Mutating a minibinder against a putative Fis-like DNA-binding protein

The target was a putative Fis-like DNA-binding protein from Gammaproteobacteria.

Target sequence: MTKPLAKDPSTCAELGVAAEHTTAPLSDCVSQALADYFEQLEGHPAANLYEMLMTEVEVPLLKATLAHTNGNQSRAAEILGINRGTLRKKLKLYGL

Starting binder sequence: KKKKKKKKKKKRLLELKAKFPLLMAVVRALRRYLIDIFLDLLEDGKGGDEEAIAIAATLIKELEKAFERMKKRFEKMLS

Here is the predicted structure of the unmutated complex.
């Protein structure tokens, strides 16, 4: 008798995820999305790619961490593993 | 004037057409990846990861909000 692990249907429904899973690694998904992106540019040079991608990931990450620490920036910086000054700069940059 | 303005508009449209699908794909992949980790952490019952679990749950929700916002903007651009 084998129990399904952390991916039973009731837990997935709570998070809004179907019970079926793709097993593609995150890196493969990102690589494919980038390949599609470069193809859509039709040979034109990409600009600000790093900032573009990192902003979309960093903003949710900073919001979630600050929500957890109730706005305590020192604690959030510790959790994130970055300097407090670096965190403050990022929050100012993103208007958070 | 006319040709320079037309070239600028074409470049901007191309950047917008490529930008949103890339961002949406990355955000969805990250969200799915985090959901898998979150579920594995819950099954293991590791109390030492309780803070990481709480942050991951909030991050998953924030990524969903970001995805829906990008989807709405992309659909508006195409209409």
């Amino acid at each position: 008798m084998t129990k399904p692990l952390a991916k039973d249907p009731s837990t997935c429904a709570e998070l809004g995820v179907a019970a079926e899973h793709t097993t593609a690694p995150l890196s493969d998904c990102v690589s494919q999305a980038l390949a599609d992106y470069f193809e859509q540019l039709e040979g034109h040079p990409a600009a600000n790619l790093y900032e573009m991608l990192m902003t979309e990931v960093e903003v949710p990450l900073l919001k979630a961490t600050l929500a957890h620490t109730n706005g305590n920036q020192s604690r959030a910086a510790e959790i994130l593993g970055i300097n407090r000054g670096t965190l403050r700069k990022k929050l100012k940059l993103y208007g958070l | 004037k006319k040709k320079k303005k037309k070239k600028k508009k074409k470049k901007r449209l191309l950047e917008l057409k490529a930008k949103f699908p890339l961002l949406m794909a990355v955000v969805r992949a990250l969200r799915r990846y985090l959901i898998d980790i979150f579920l594995d952490l819950l099954e293991d019952g590791k109390g030492g990861d309780e803070e990481a679990i709480a942050i991951a749950a909030t991050l998953i929700k924030e990524l969903e909000k970001a995805f829906e916002r990008m989807k709405k903007r992309f659909e508006k651009m195409l209409s």

All structures and binding effects described here came from computed models of the complex, and none was measured.

The first mutant changed binder glutamate 51 to glutamine and glutamate 62 to alanine, and the calculation strongly disfavored it against the starting design, the initial incumbent. Both positions lay in the binder's second helix. Glu51 had formed a salt bridge with target Arg75, hydrogen-bonded to His68 and rested against His68 and Ile79, while Glu62 had lain along target Pro60 and Lys63. Glutamine keeps the shape of glutamate without its charge, and alanine gives up both charge and reach. The mutant could not be placed reliably on the target, and either loss might have been responsible.

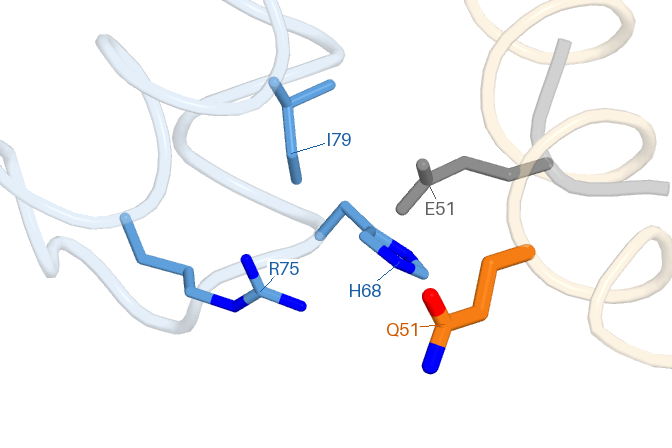
Binder glutamate 51 to glutamine beside target His68, Arg75 and Ile79, with the old side chain gray, the new one orange and target residues blue. Throughout, dashed lines are the polar contacts of just the one model drawn; the description keeps to bonds found in a majority of the models.

Proline 21 to aspartate with methionine 70 to leucine was plainly disfavored. Pro21, in the binder's first helix, had only grazed target Gln40, and Met70, in the second, had leaned on target Glu56. The mutations added a charge at the edge of the interface and replaced a flexible chain with a branched one. With the binding position uncertain, the contacts offered no explanation.

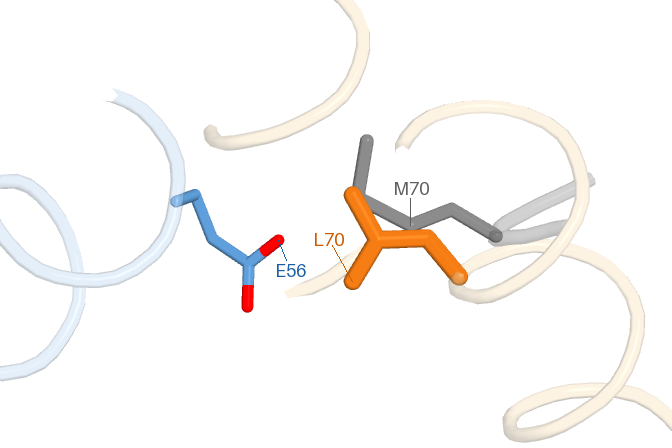
Binder methionine 70 to leucine, with target Glu56.

Alanine 54 to serine with threonine 58 to leucine was strongly favored by the calculation and became the incumbent. In the second helix, Ala54 had hardly reached target His68, whereas the Ser54 hydroxyl hydrogen-bonded to it. Thr58 had rested on target Ala64, and the longer Leu58 covered Ala67 and His68 as well. Alanines leave shallow nonpolar patches on a helix, and leucine is well suited to covering them. Together these gains apparently outweighed the loss of the contact between binder Phe38 and target Leu15.

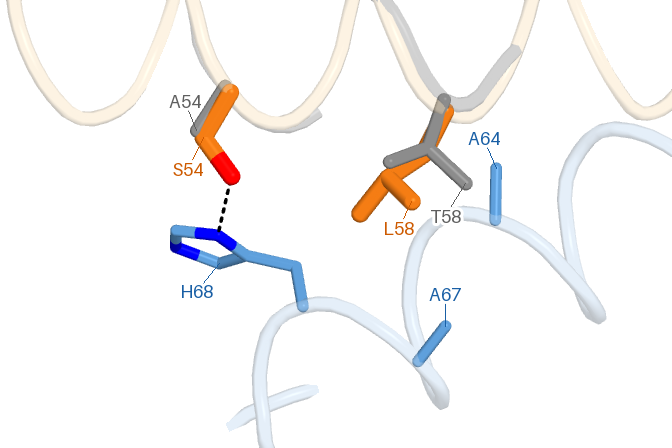
Binder threonine 58 to leucine and alanine 54 to serine, with target Ala64, Ala67 and His68.

Against this new incumbent, glutamate 51 to glutamine with glutamate 62 to serine was heavily disfavored. Glu51 had still been engaging target His68, Arg75 and Ile79, and Glu62 had been touching target Pro60, Lys63 and Ala64. No dependable pose emerged. A small polar residue at position 62 thus rescued the Gln51 design no better than alanine had, although the separate cost of each lost glutamate remained unknown.

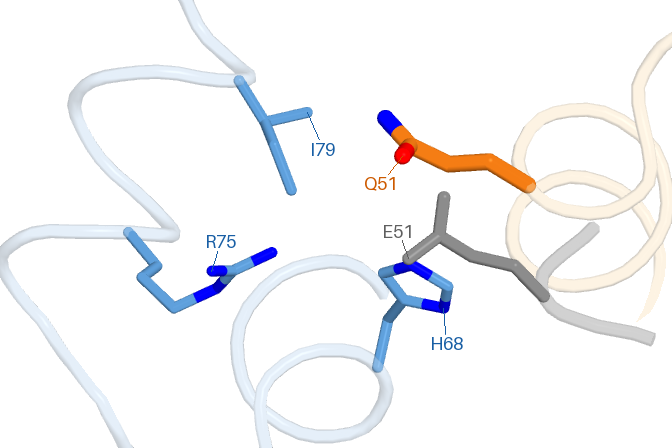
Binder glutamate 51 to glutamine, with target His68, Arg75 and Ile79.

The next mutant combined alanine 18 to glycine with alanine 66 to serine and was clearly disfavored. Ala18, in the first helix, had nestled against target Tyr37, Gln40 and Leu41. Gly18 only skimmed Tyr37 and Gln40, and binder Leu14 also lost touch with target Leu41 and His44. In the second helix, Ser66 traded a faint contact with target Pro60 for a hydrogen bond to Glu56. That bond probably failed to repay the lost packing, especially as glycine also tends to loosen a helix.

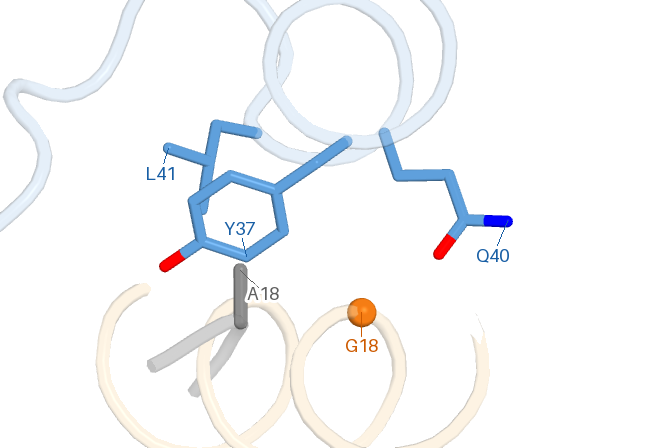
Binder alanine 18 to glycine, with target Tyr37, Gln40 and Leu41.

The calculation strongly disfavored alanine 25 to aspartate together with leucine 59 to glutamine. Ala25, in the first helix, had brushed target Ala33, and Leu59, in the second, had sat on target Pro60, Leu61 and Ala64. The mutant had no trustworthy placement. Both mutations put polar groups against nonpolar surface, where they would presumably shed water without finding a partner.

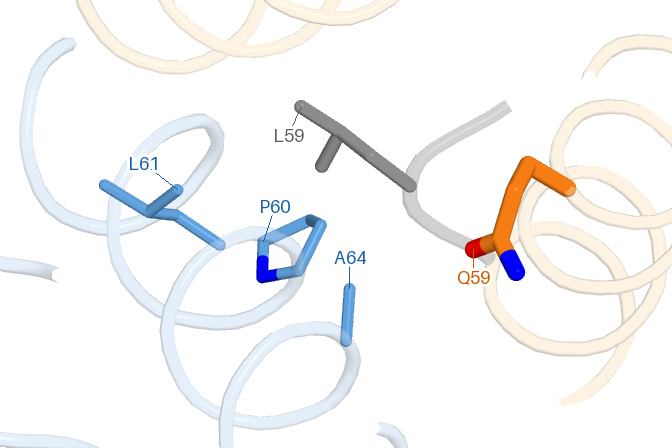
Binder leucine 59 to glutamine, laid onto the earlier design's pose, with target Pro60, Leu61 and Ala64.

Lysine 7 to glutamate with serine 54 back to alanine was plainly disfavored. Binder position 7, in the first helix, made no lasting contact with either charge. Ala54 gave up the hydrogen bond to target His68 and was left just within reach of it. Elsewhere, binder Phe38 regained target Leu15 and binder Leu14 lost target His44. The missing hydrogen bond was the likeliest cause, suggesting that Ser54 contributed alongside Leu58, though an indirect effect of the charge reversal was possible.

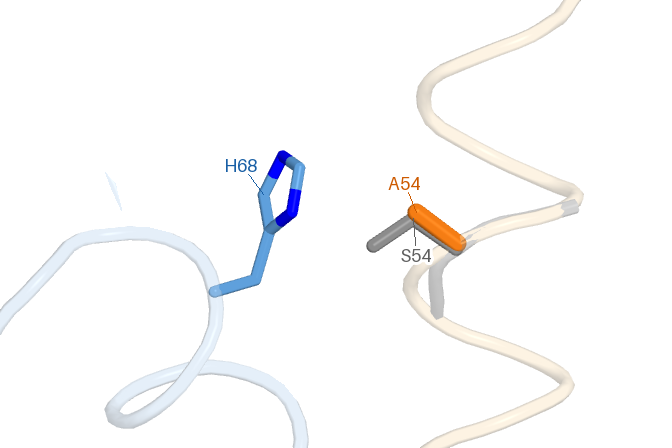
Binder serine 54 to alanine, with the old binder laid onto the new pose and target His68 drawn.

Changing isoleucine 55 to threonine and arginine 69 to lysine gave a sharply disfavored mutant. Both sat in the second helix, where Ile55 had pressed against target His68 and Ile79, and Arg69 had made a salt bridge with target Glu56. Threonine keeps the branching of isoleucine but is shorter and more polar, and lysine keeps the positive charge but lacks arginine's broad hydrogen-bonding head. The predicted complex was too uncertain to show which difference mattered.

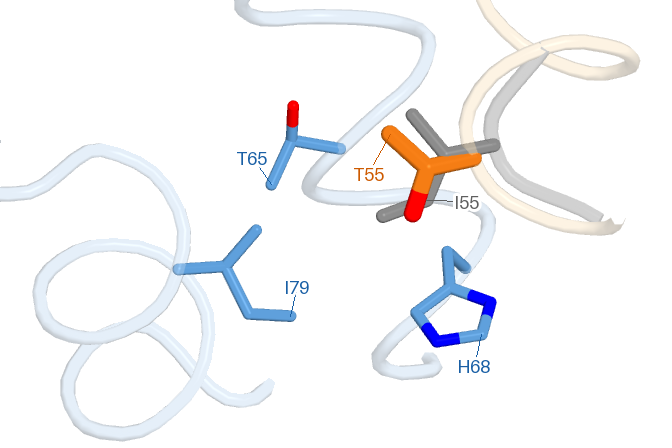
Binder isoleucine 55 to threonine, laid onto the earlier design's pose, with target Thr65, His68 and Ile79.

Alanine 29 to glutamate with tyrosine 33 to tryptophan was also strongly disfavored. Along the first helix, Ala29 had fitted against target Cys29 and Tyr33 against target Leu26. The mutant found no reliable binding position. A charged chain and a larger ring may have crowded this nonpolar stretch of the target.

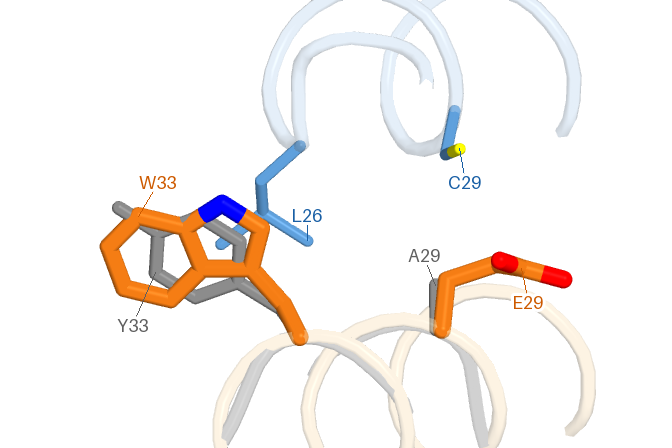
Binder alanine 29 to glutamate and tyrosine 33 to tryptophan, laid onto the earlier design's pose, with target Leu26 and Cys29.

When alanine 25 and alanine 29 were both changed to asparagine, the calculation heavily disfavored the result. These binder alanines, a helical turn apart, had faced target Ala33 and Cys29, the former only lightly. Again the pose was unresolved. Asparagine is uncharged, so the trouble on this face seemed to extend beyond charge to bulk, polarity or asparagine's poor fit in helices.

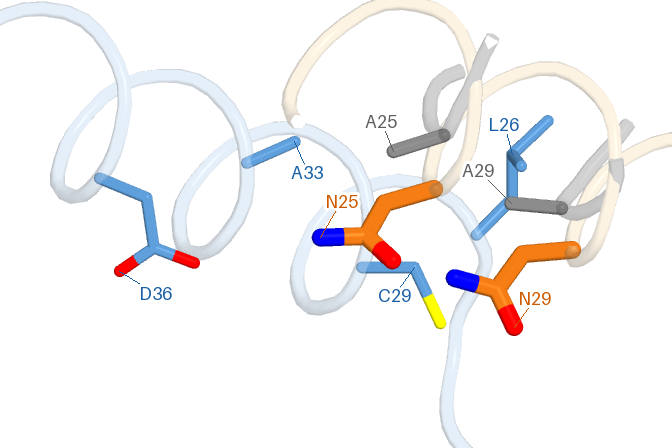
Binder alanine 29 and alanine 25 to asparagine, laid onto the earlier design's pose, with target Leu26, Cys29, Ala33 and Asp36.

Leucine 14 to phenylalanine with proline 21 to leucine was strongly disfavored. In the first helix, Leu14 had lain against target Leu41, Glu42 and His44. Phe14 kept Leu41 and reached Gln40 but left Glu42 and His44, while Leu21 merely grazed target Gln40, as proline had. The flat ring may have suited the end of this target helix less well, but so modest a shift did not fully explain so large a penalty.

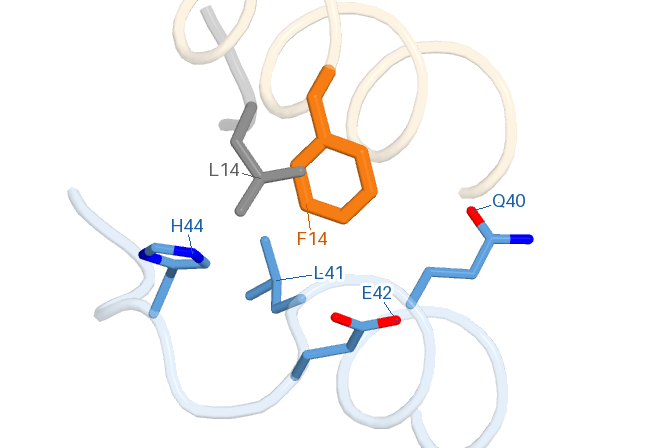
Binder leucine 14 to phenylalanine, with target Gln40, Leu41, Glu42 and His44.

Valine 26 to tryptophan with glutamate 62 to tryptophan was sharply disfavored by the calculation. Val26, in the first helix, had met target Leu53, and Glu62 had run along target Pro60, Lys63 and Ala64. No credible arrangement of the complex remained. Tryptophan might have been too large for the space valine filled, and at position 62 it removed a negative charge near the target's lysine.

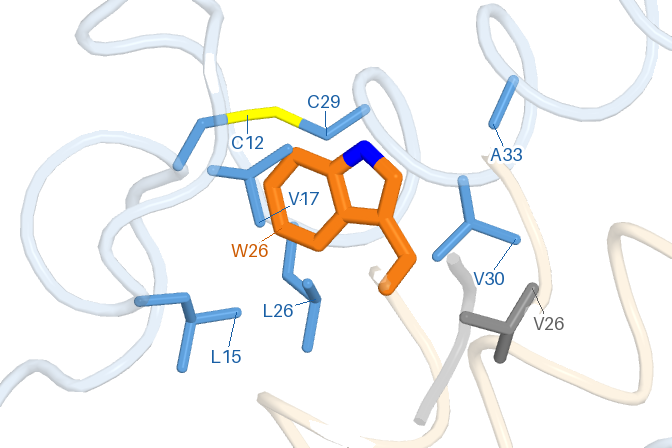
Binder valine 26 to tryptophan, with target Cys12, Leu15, Val17, Leu26, Cys29, Val30 and Ala33.

The pairing of tyrosine 33 to phenylalanine and glutamate 62 to proline was strongly disfavored too. Phenylalanine retained the ring that had touched target Leu26 and lost only a hydroxyl. Proline removed the side chain that had lain beside target Pro60, Lys63 and Ala64, and it cannot donate the backbone hydrogen bond needed in mid-helix. It was therefore the more plausible culprit, although the mutant's uncertain pose could not confirm this.

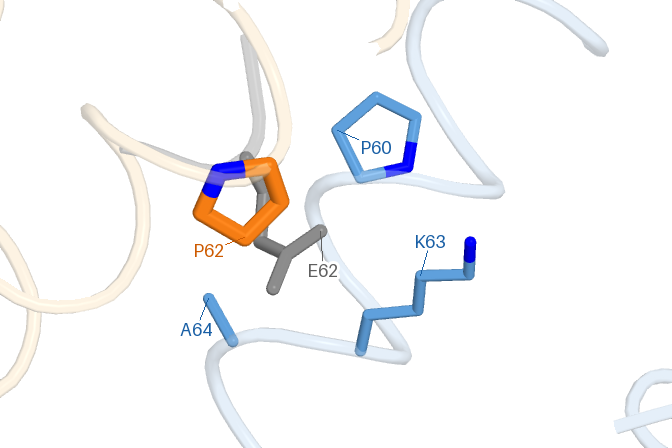
Binder glutamate 62 to proline, laid onto the earlier design's pose, with target Pro60, Lys63 and Ala64.

The calculation heavily disfavored leucine 14 to methionine with arginine 69 to lysine. Met14 kept none of leucine's hold on target Leu41, Glu42 and His44. Lys69 lost arginine's salt bridge to target Glu56 and found no steady replacement. Both swaps are usually considered conservative, yet preserving hydrophobicity or charge did not preserve the contacts, which suggested that side-chain shape mattered as well.

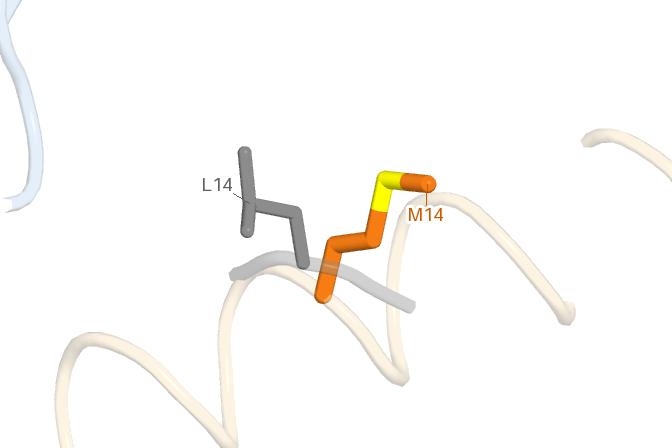
Binder leucine 14 to methionine, with the old binder laid onto the new pose and no target residue near enough to be drawn.

Glutamate 15 to isoleucine with methionine 70 to isoleucine was clearly favored, and this mutant took over as incumbent. Glu15, in the first helix, had scarcely touched target Leu41, whereas Ile15 settled against it. Ile70 rested on target Glu56, as methionine had. Replacing a charge with a nonpolar side chain beside a target leucine was the most evident reason for the gain, but the two mutations were not tested apart.

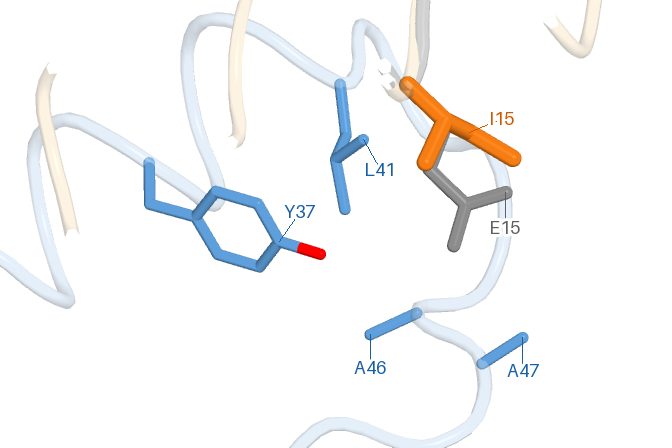
Binder glutamate 15 to isoleucine, with target Tyr37, Leu41, Ala46 and Ala47.

Relative to that design, lysine 19 to alanine with isoleucine 55 to leucine was plainly disfavored. Ala19, in the first helix, still touched target Met52, as lysine had. Leu55 kept target His68 but lost Ile79, and binder Glu51 slipped away from Ile79 too. A new salt bridge between binder Arg73 and target Glu56 did not compensate. Leucine branches farther from the backbone than isoleucine and may have filled this spot less well, though shortening Lys19 could also have contributed.

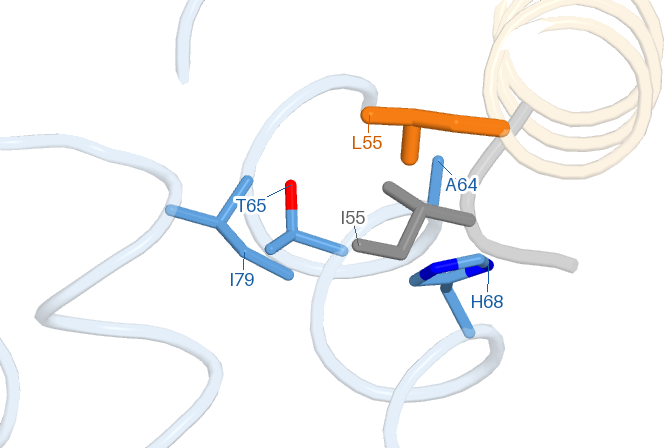
Binder isoleucine 55 to leucine, with target Ala64, Thr65, His68 and Ile79.

Aspartate 44 to glutamate with glutamate 51 to aspartate was neither favored nor disfavored to any real degree, so the incumbent stayed. Binder position 44, in the first helix, made no persistent contact in either form. The shorter Asp51 lost target Ile79 but kept the salt bridge to Arg75 and both the hydrogen bond and the close contact with His68, against which binder Ser54 now also rested. Set beside the glutamine mutants, this suggested that charge mattered more than length at position 51, with the caveat that those mutants had also lost Glu62.

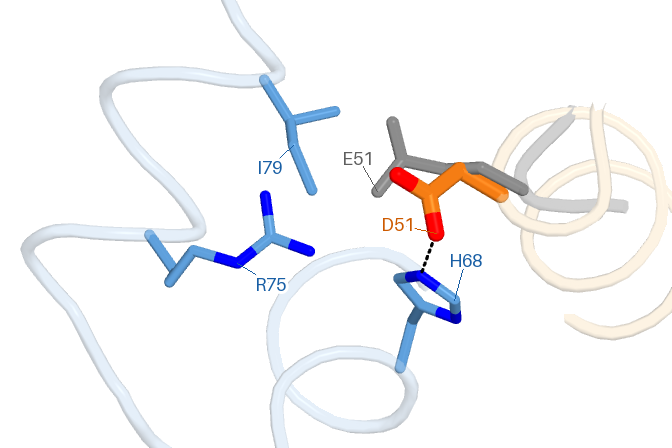
Binder glutamate 51 to aspartate, with target His68, Arg75 and Ile79.

The best design overall carried alanine 54 to serine, threonine 58 to leucine, glutamate 15 to isoleucine and methionine 70 to isoleucine. The calculation strongly favored it over the start and modelled its interface with confidence.

Final binder sequence: KKKKKKKKKKKRLLILKAKFPLLMAVVRALRRYLIDIFLDLLEDGKGGDEEAISIAALLIKELEKAFERIKKRFEKMLS

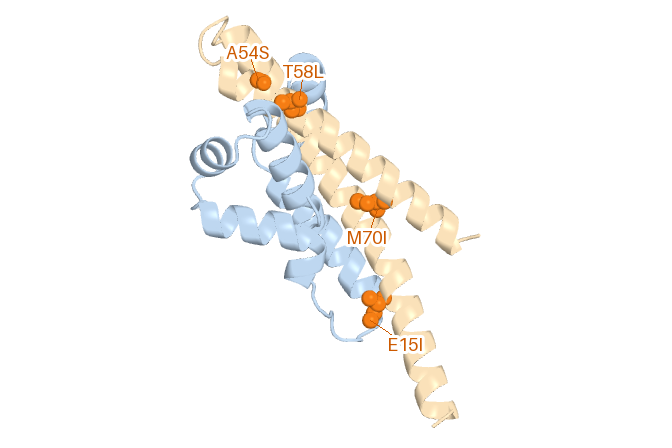
The whole final complex, with the target pale blue, the binder pale orange and the side chains that differ from the start shown as orange spheres.

Taken together, the predictions favored a largely nonpolar first helix. Binder Leu14, Ile15 and Ala18 met the target around Tyr37, Leu41 and Glu42, and Ala29 and Tyr33 met target Cys29 and Leu26. Between them, binder Leu22, Leu23, Val26 and Leu30 covered a surface including target Ala33, Leu34, Met52, Leu53 and Val57, although the three leucines were never varied. On the second helix, the predictions favored an acidic residue at 51 for target Arg75 and His68, a small hydroxyl at 54 for His68, isoleucine at 55 for Ile79, and leucines at 58 and 59 for the patch from Pro60 to His68. Glu62 stayed beside target Lys63, and Ile70 beside target Glu56.

The predictions argued against removing the negative charges at binder positions 51 and 62, placing polar residues at 25, 29, 55 or 59, putting large rings at 14 or 26, and introducing glycine at 18 or proline at 62. Even mild swaps at 14, 55 and 69 appeared in disfavored mutants. Because every mutant carried a pair of mutations, each of these preferences remained an inference.